Nanobody variants against a bacterial ATPase

Target sequence, a bacterial ATPase or one domain of it: MTIAIPIAEGRLAQHFGHCAQFAIISVDPDTKEILARTDVDAPPHQPGLLPQWLAVQGVTTVIAGGMGQRAQDIFHSEGIATLIGAPADTPERLVAAHLAGTLKLGDNVCDH

Starting binder, a nanobody (VHH) of 126 residues: QVQLVESGGGLVQPGGSLRLSCAASGFSFSSSSYGFVGWFRQAPGQGLEAVAAIRGRDNRTYYADSVKGRFTISRDNSKNTLYLQMNSLRAEDTAVYYCAAQVPDEDDPGGRSIYWGQGTLVTVSS

Folding the sequences together gives this model.
Amino acid sequence: MTIAIPIAEGRLAQHFGHCAQFAIISVDPDTKEILARTDVDAPPHQPGLLPQWLAVQGVTTVIAGGMGQRAQDIFHSEGIATLIGAPADTPERLVAAHLAGTLKLGDNVCDH
Amino acid sequence: QVQLVESGGGLVQPGGSLRLSCAASGFSFSSSSYGFVGWFRQAPGQGLEAVAAIRGRDNRTYYADSVKGRFTISRDNSKNTLYLQMNSLRAEDTAVYYCAAQVPDEDDPGGRSIYWGQGTLVTVSS
């Protein structure tokens, strides 16, 4: 399982579409252990590219604060689940909370 | 220095075939440390699109839905070369095709940088 989290200044970036980097976190699906983290630059900013960019890296889940529905649909078409409304926290704490079933998701910050 | 050099583009009729090559230097495809190696394309007036890729960790392949069943990505580790075999070509496959590789930084193994070739033009026209 591979989880992508947009980051700014070491924490989840609230707005998905303008982050400079992603934390790519590999997780053992059986033990739920974090195996590795690699930070990667975002691709050129253009509609539809980012889901493919993350898909070629094996990403299966994105955790974000906000993401518009059109973007979520494109991620889902690439087989990537979206967890929206996550708080601004470090990538490791967000992943650990998700794996433990304790991640609290709020409102989509990109909704009205 | 990581370098990627594409070749094999050209003019081809619809239904035809081409094989693109990408010669790599500065890292090895036989290593599992790279993030991905793959092909992206950009049609005139369009955005960049992922076409096909090989993930270094487990050699899993990605194909865009638009090319599945027609294109095949492969590599030859002895030549450090990535290939894209393109069959049943269509006019909408007309684009500049770029080889791309995500390679671990030598000075920062927790980070990866992406390298791009200069591109090779494929034109599919009757």

The site centres on a target helix carrying Gln52, Trp53, Ala55, Val56 and Gln57, with Glu78 on another helix and a nearby strand that includes Thr38 to Asp41. In the starting design, binder Phe36 in CDR1 rests against target Trp53, Val56 and Gln57, while binder Phe40, Ile114 and Trp116 also gather around that tryptophan. The binder's CDR2 covers the Val56 end of the helix, and its CDR3 reaches the strand. Numbering is sequential along each chain and follows no antibody scheme.

All structures and binding effects here are computed, not measured. Each step makes one mutation in the template, meaning the best design up to that point.

Changing binder Gln102 to Leu, in CDR3, seems to enhance predicted affinity. The glutamine forms a hydrogen bond with target Gln57, whereas the leucine lies against the same residue. An exposed hydrogen bond competes with water and often yields little, so nonpolar cover may be worth more here. Leu102 joins the template.

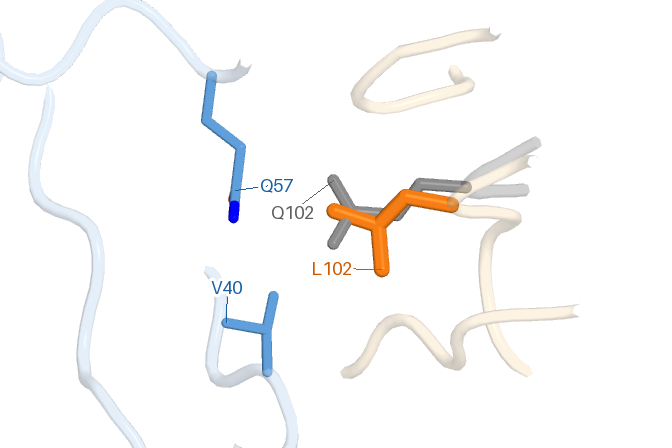
Binder Gln102 to Leu, with the old side chain in gray, the new one in orange, and target Val40 and Gln57 in blue. Only one of the repeated predictions is pictured each time, with dashes for its possible hydrogen bonds; some don't hold up in repeat predictions, and the text doesn't count them.

Bearing the Gly111 to Arg mutation in CDR3, the binder is predicted to bind the target much more strongly. The glycine only grazes target Asp39, but the arginine forms a salt bridge with target Asp41. Pairing a positive charge with this acidic strand probably explains the gain, which comes even though binder Arg112 loses a hydrogen bond to target Thr38. Arg111 is carried forward.

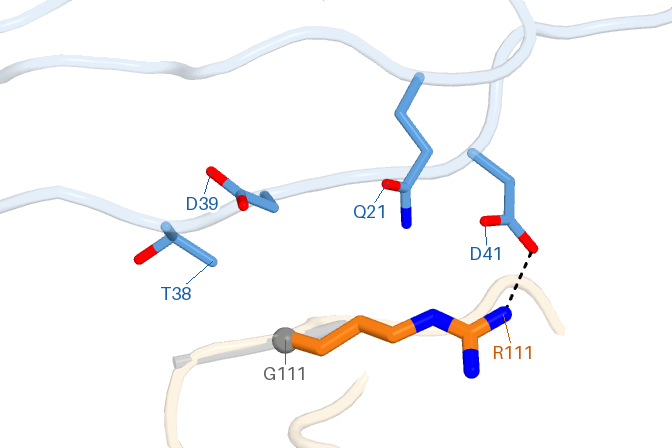
Binder Gly111 to Arg, with target Gln21, Thr38, Asp39 and Asp41.

Should binder Ile114 in CDR3 be changed to Asn, recognition of the target is expected to continue about unaltered. Contact with target Trp53 gives way to a hydrogen bond to the backbone of target Ala42. Binder Leu48 also settles against target Gln46 and Leu49, and binder Arg112 gains a backbone hydrogen bond with target Asp41. The gains may offset the loss, or the isoleucine may contribute little. The template keeps Ile114.

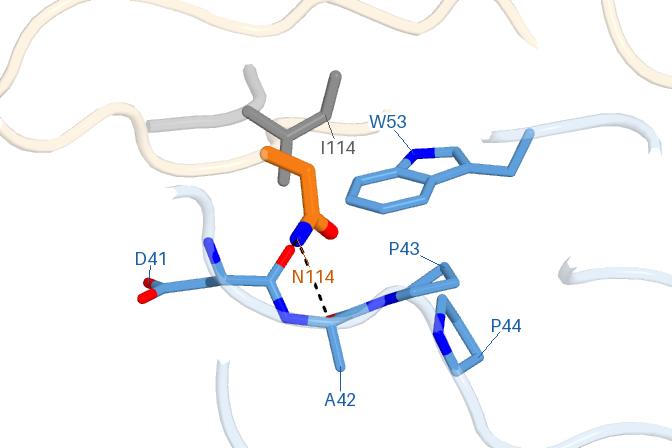
Binder Ile114 to Asn, with target Asp41 to Pro44 and Trp53.

Here binder Gly110 to Phe, also in CDR3, is examined. Modelled binding is essentially unaffected by it. Both residues make the same backbone-to-backbone hydrogen bond with target Asp39, and the ring adds no contact. This position appears to work through its main chain, and the glycine stays.

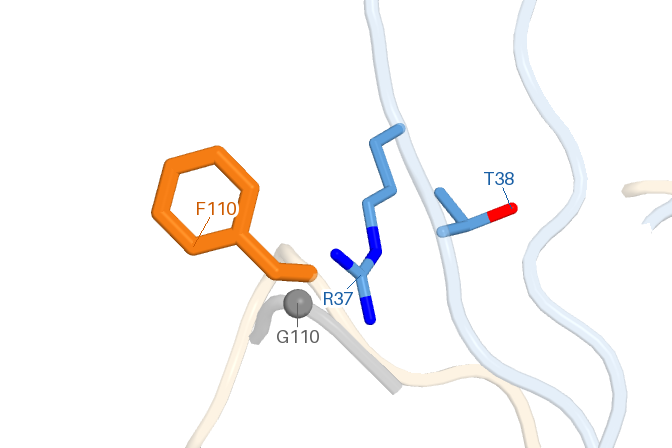
Binder Gly110 to Phe, with target Arg37 and Thr38.

With binder Ile114 to Met, computed binding comes out about equal to the template's. The flexible methionine only brushes target Trp53, and binder Phe40 loses its contact with that ring. Since loosening both costs so little, neither seems essential to holding the tryptophan. The mutation is not kept.

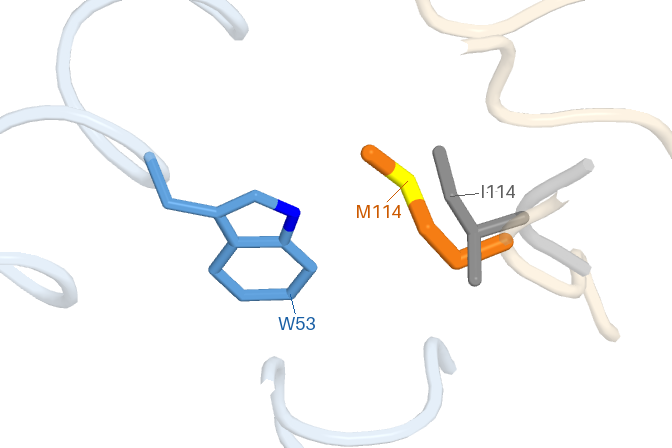
Binder Ile114 to Met, beside target Trp53.

Changing binder Ile114 to Phe seems to diminish predicted affinity. The phenylalanine still lies against target Trp53, while binder Phe40 no longer does. Methionine loses the same Phe40 contact without penalty, so the contacts alone do not explain the decline. A rigid ring may simply be harder to accommodate, and the template is unchanged.

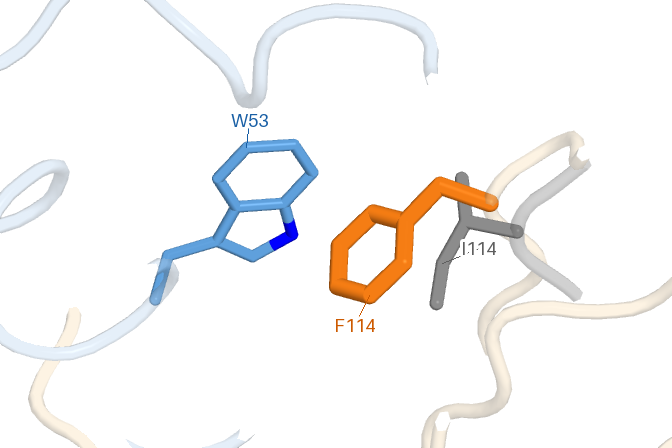
Binder Ile114 to Phe, beside target Trp53.

Bearing Phe36 to Asn in CDR1, the binder is predicted to bind far less strongly. The phenylalanine spans target Trp53, Val56 and Gln57. The asparagine gives up the tryptophan and instead forms hydrogen bonds with Gln57 and the Val56 backbone, while binder Arg55 and Leu102 both lose touch with target Gln57. New contacts elsewhere, including backbone hydrogen bonds from CDR3 to target Asp41, do not compensate. The likely cause is that a small polar group cannot cover this hydrophobic patch. Phe36 stays.

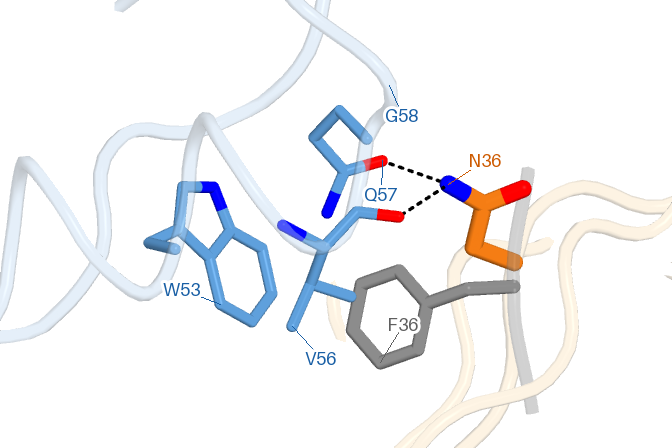
Binder Phe36 to Asn, with target Trp53, Val56, Gln57 and Gly58.

Should binder Phe36 become Met, recognition is expected to deteriorate, though less than with asparagine. Methionine keeps contact with target Trp53 and Val56 but not Gln57. Binder Arg55 and Arg112 gain hydrogen bonds to the target backbone at Gln57 and Asp41, respectively. A flexible nonpolar chain apparently replaces only part of what the broad ring provides, so the template retains phenylalanine.

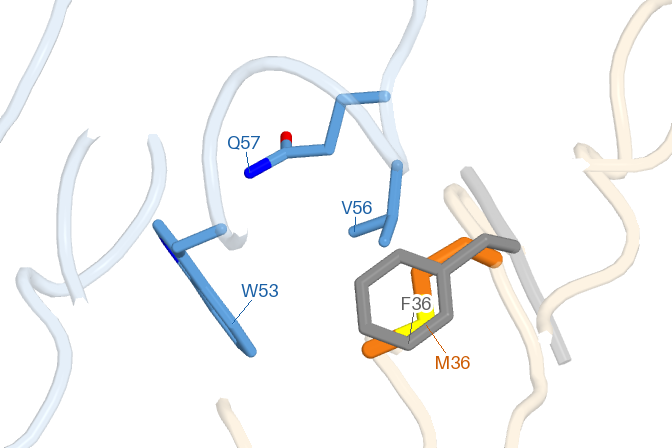
Binder Phe36 to Met, with target Trp53, Val56 and Gln57.

This step examines binder Tyr62 to Arg, in CDR2. Modelled binding is greatly diminished by it. The tyrosine lies against target Ala55, Val56 and Glu78 and forms a hydrogen bond with the glutamate. The arginine still touches Ala55 and Val56, and engages Glu78 through a salt bridge and a hydrogen bond to its backbone. These contacts look favorable and do not account for the drop. Perhaps the rigid ring fits in a way that a flexible charged chain cannot. Tyr62 is retained.

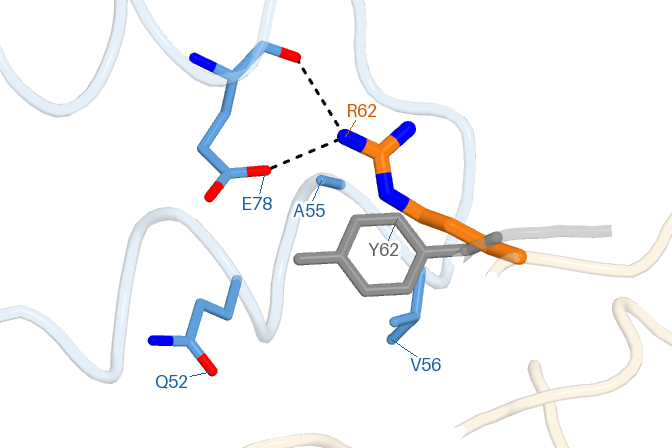
Binder Tyr62 to Arg, with target Gln52, Ala55, Val56 and Glu78.

With binder Arg55 to Trp, also in CDR2, computed binding comes out weaker than for the template. The arginine runs along target Val56, Gln57 and Gly58. The tryptophan stays against the latter two and makes a hydrogen bond to the Val56 backbone. Its bulk may sit poorly where the helix ends, despite that bond, and it is not adopted.

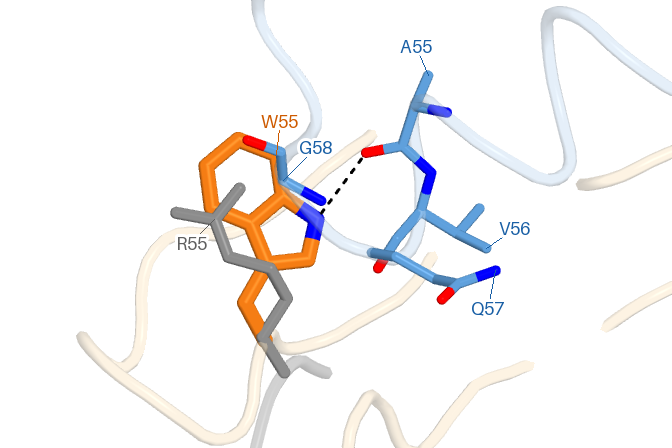
Binder Arg55 to Trp, with target Ala55 to Gly58.

Changing binder Ile114 to Tyr appears to lower predicted affinity. The tyrosine keeps contact with target Trp53 and spreads over target Asp41 to Pro44, while binder Arg112 and Ser113 gain hydrogen bonds with Asp41. As with phenylalanine, fitting an aromatic ring here may cost more than its contacts return. Ile114 remains in the template.

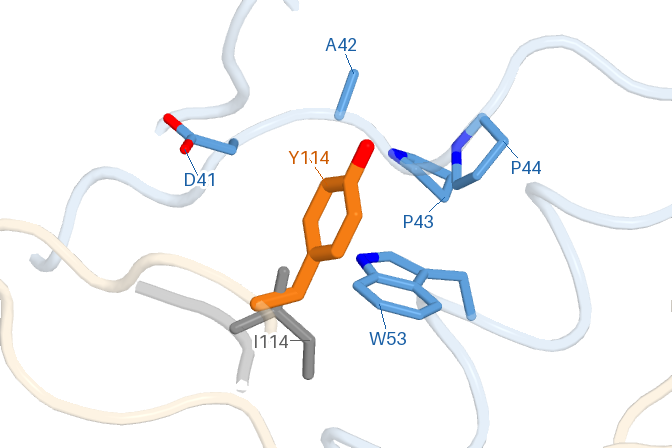
Binder Ile114 to Tyr, with target Asp41 to Pro44 and Trp53.

Bearing Arg112 to Tyr in CDR3, the binder is predicted to bind much less strongly. The arginine rests on target Thr38 and pairs its backbone with that of target Asp39. The variant cannot be placed reliably on the target, so its contacts are unknown. The arginine may help hold CDR3 along the acidic strand, though that is only an inference. It stays in the template.

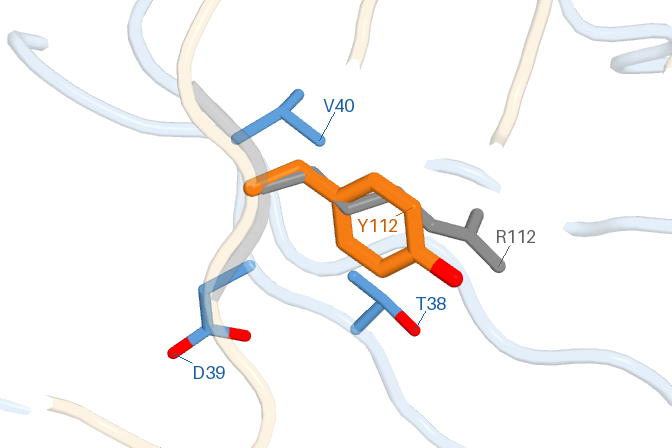
Binder Arg112 to Tyr, laid onto the earlier design's pose, with target Thr38, Asp39 and Val40.

Should binder Arg55 be changed to Thr, recognition of the target is expected to improve. Threonine touches only target Gln57, giving up Val56 and Gly58, and binder Arg112 regains its hydrogen bond to target Thr38. Removing the charge is unlikely to be the whole reason, since tryptophan removes it too. Together the two variants suggest that a compact side chain suits the end of this helix. Thr55 enters the template alongside Leu102 and Arg111.

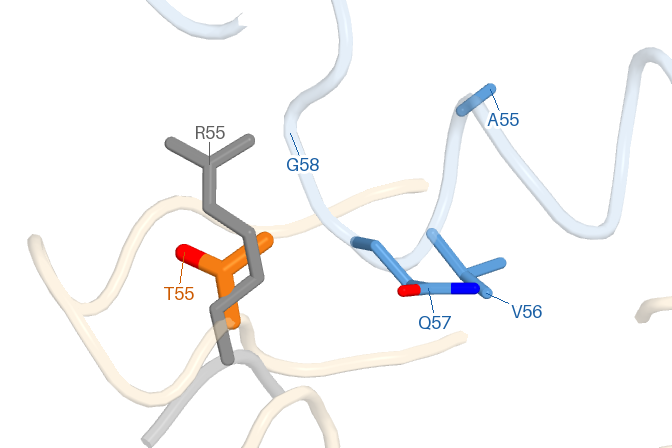
Binder Arg55 to Thr, with target Ala55 to Gly58.

Here binder Phe36 to Leu is examined. Modelled binding is sharply reduced by it. Of the ring's three target partners, leucine keeps only Gln57, and binder Tyr62 no longer rests against target Glu78. Binder Leu102 now reaches target Trp53, but neither this nor other new contacts make up the difference. Being hydrophobic is apparently not enough, as the side chain also seems to need to reach Trp53 and Val56. The template keeps Phe36.

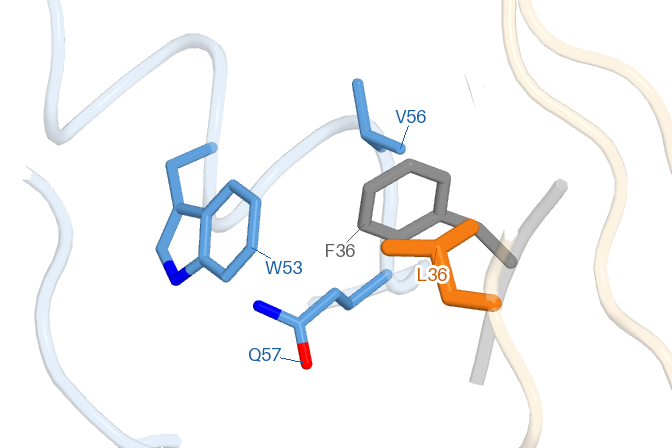
Binder Phe36 to Leu, with target Trp53, Val56 and Gln57.

With binder Ile114 to Tyr, now made alongside Thr55, computed binding comes out weaker than for the template. Where isoleucine meets only target Trp53, tyrosine adds target Asp41, Pro43 and Pro44 and a hydrogen bond to the Ala42 backbone. The same outcome on two templates suggests that the difficulty lies with the ring itself, however wide its footprint. The mutation is set aside.

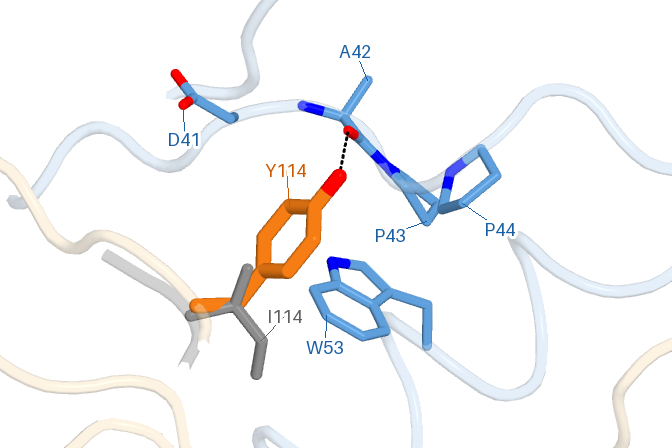
Binder Ile114 to Tyr, with target Asp41, Ala42, Pro43, Pro44 and Trp53.

Changing binder Pro109 to Gly, in CDR3, seems to leave predicted affinity intact. The proline has no consistent contact with the target, and the glycine only skims target Thr38. Binder Arg57 gains a hydrogen bond to target Ser26 without evident benefit. The position probably lies at the margin of the interface, and the proline stays.

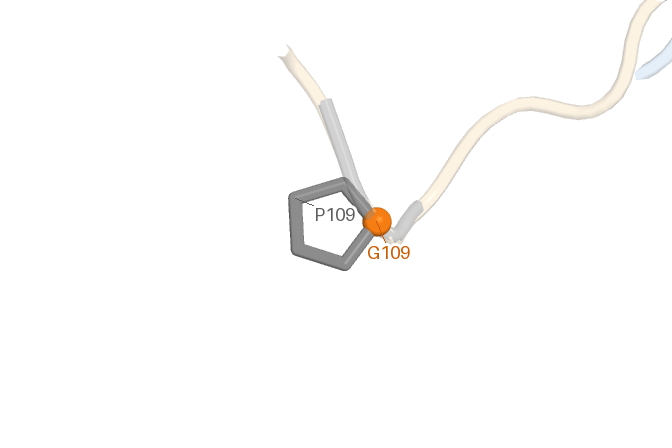
Binder Pro109 to Gly, with no target residue close enough to be drawn.

The best design of the series carries Arg55 to Thr, Gln102 to Leu and Gly111 to Arg. It is predicted to bind far better than the starting design, and its interface is modelled with confidence.

Final binder sequence: QVQLVESGGGLVQPGGSLRLSCAASGFSFSSSSYGFVGWFRQAPGQGLEAVAAITGRDNRTYYADSVKGRFTISRDNSKNTLYLQMNSLRAEDTAVYYCAALVPDEDDPGRRSIYWGQGTLVTVSS

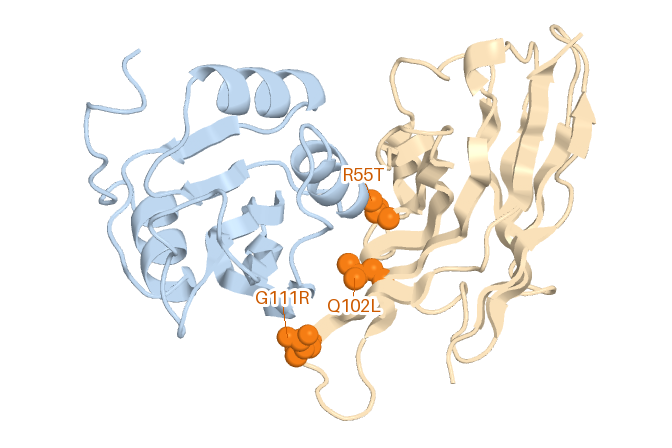
The whole final complex, with the target in pale blue, the binder in pale orange, and the side chains that differ from the start as orange spheres.

On the target's helices, the predictions favor two aromatic binder residues: Phe36 across target Trp53, Val56 and Gln57, and Tyr62 across target Ala55, Val56 and Glu78. Next to target Gln57 they favor a compact threonine at binder position 55 and a nonpolar leucine at 102. The binder's framework residues Phe40 and Trp116 add cover for target Trp53, though neither is varied here. Along the target strand, the predictions favor arginine at binder position 111, paired with target Asp41, and at 112, against target Thr38. Binder positions 109 and 110 tolerate the changes tried, and 114 accepts isoleucine, methionine or asparagine.

The predictions argue against replacing binder Phe36, Tyr62 or Arg112, and against aromatic bulk at 55 or 114. An added hydrogen bond, salt bridge or wider footprint is not enough by itself, since several variants gain these and are still predicted to bind less well.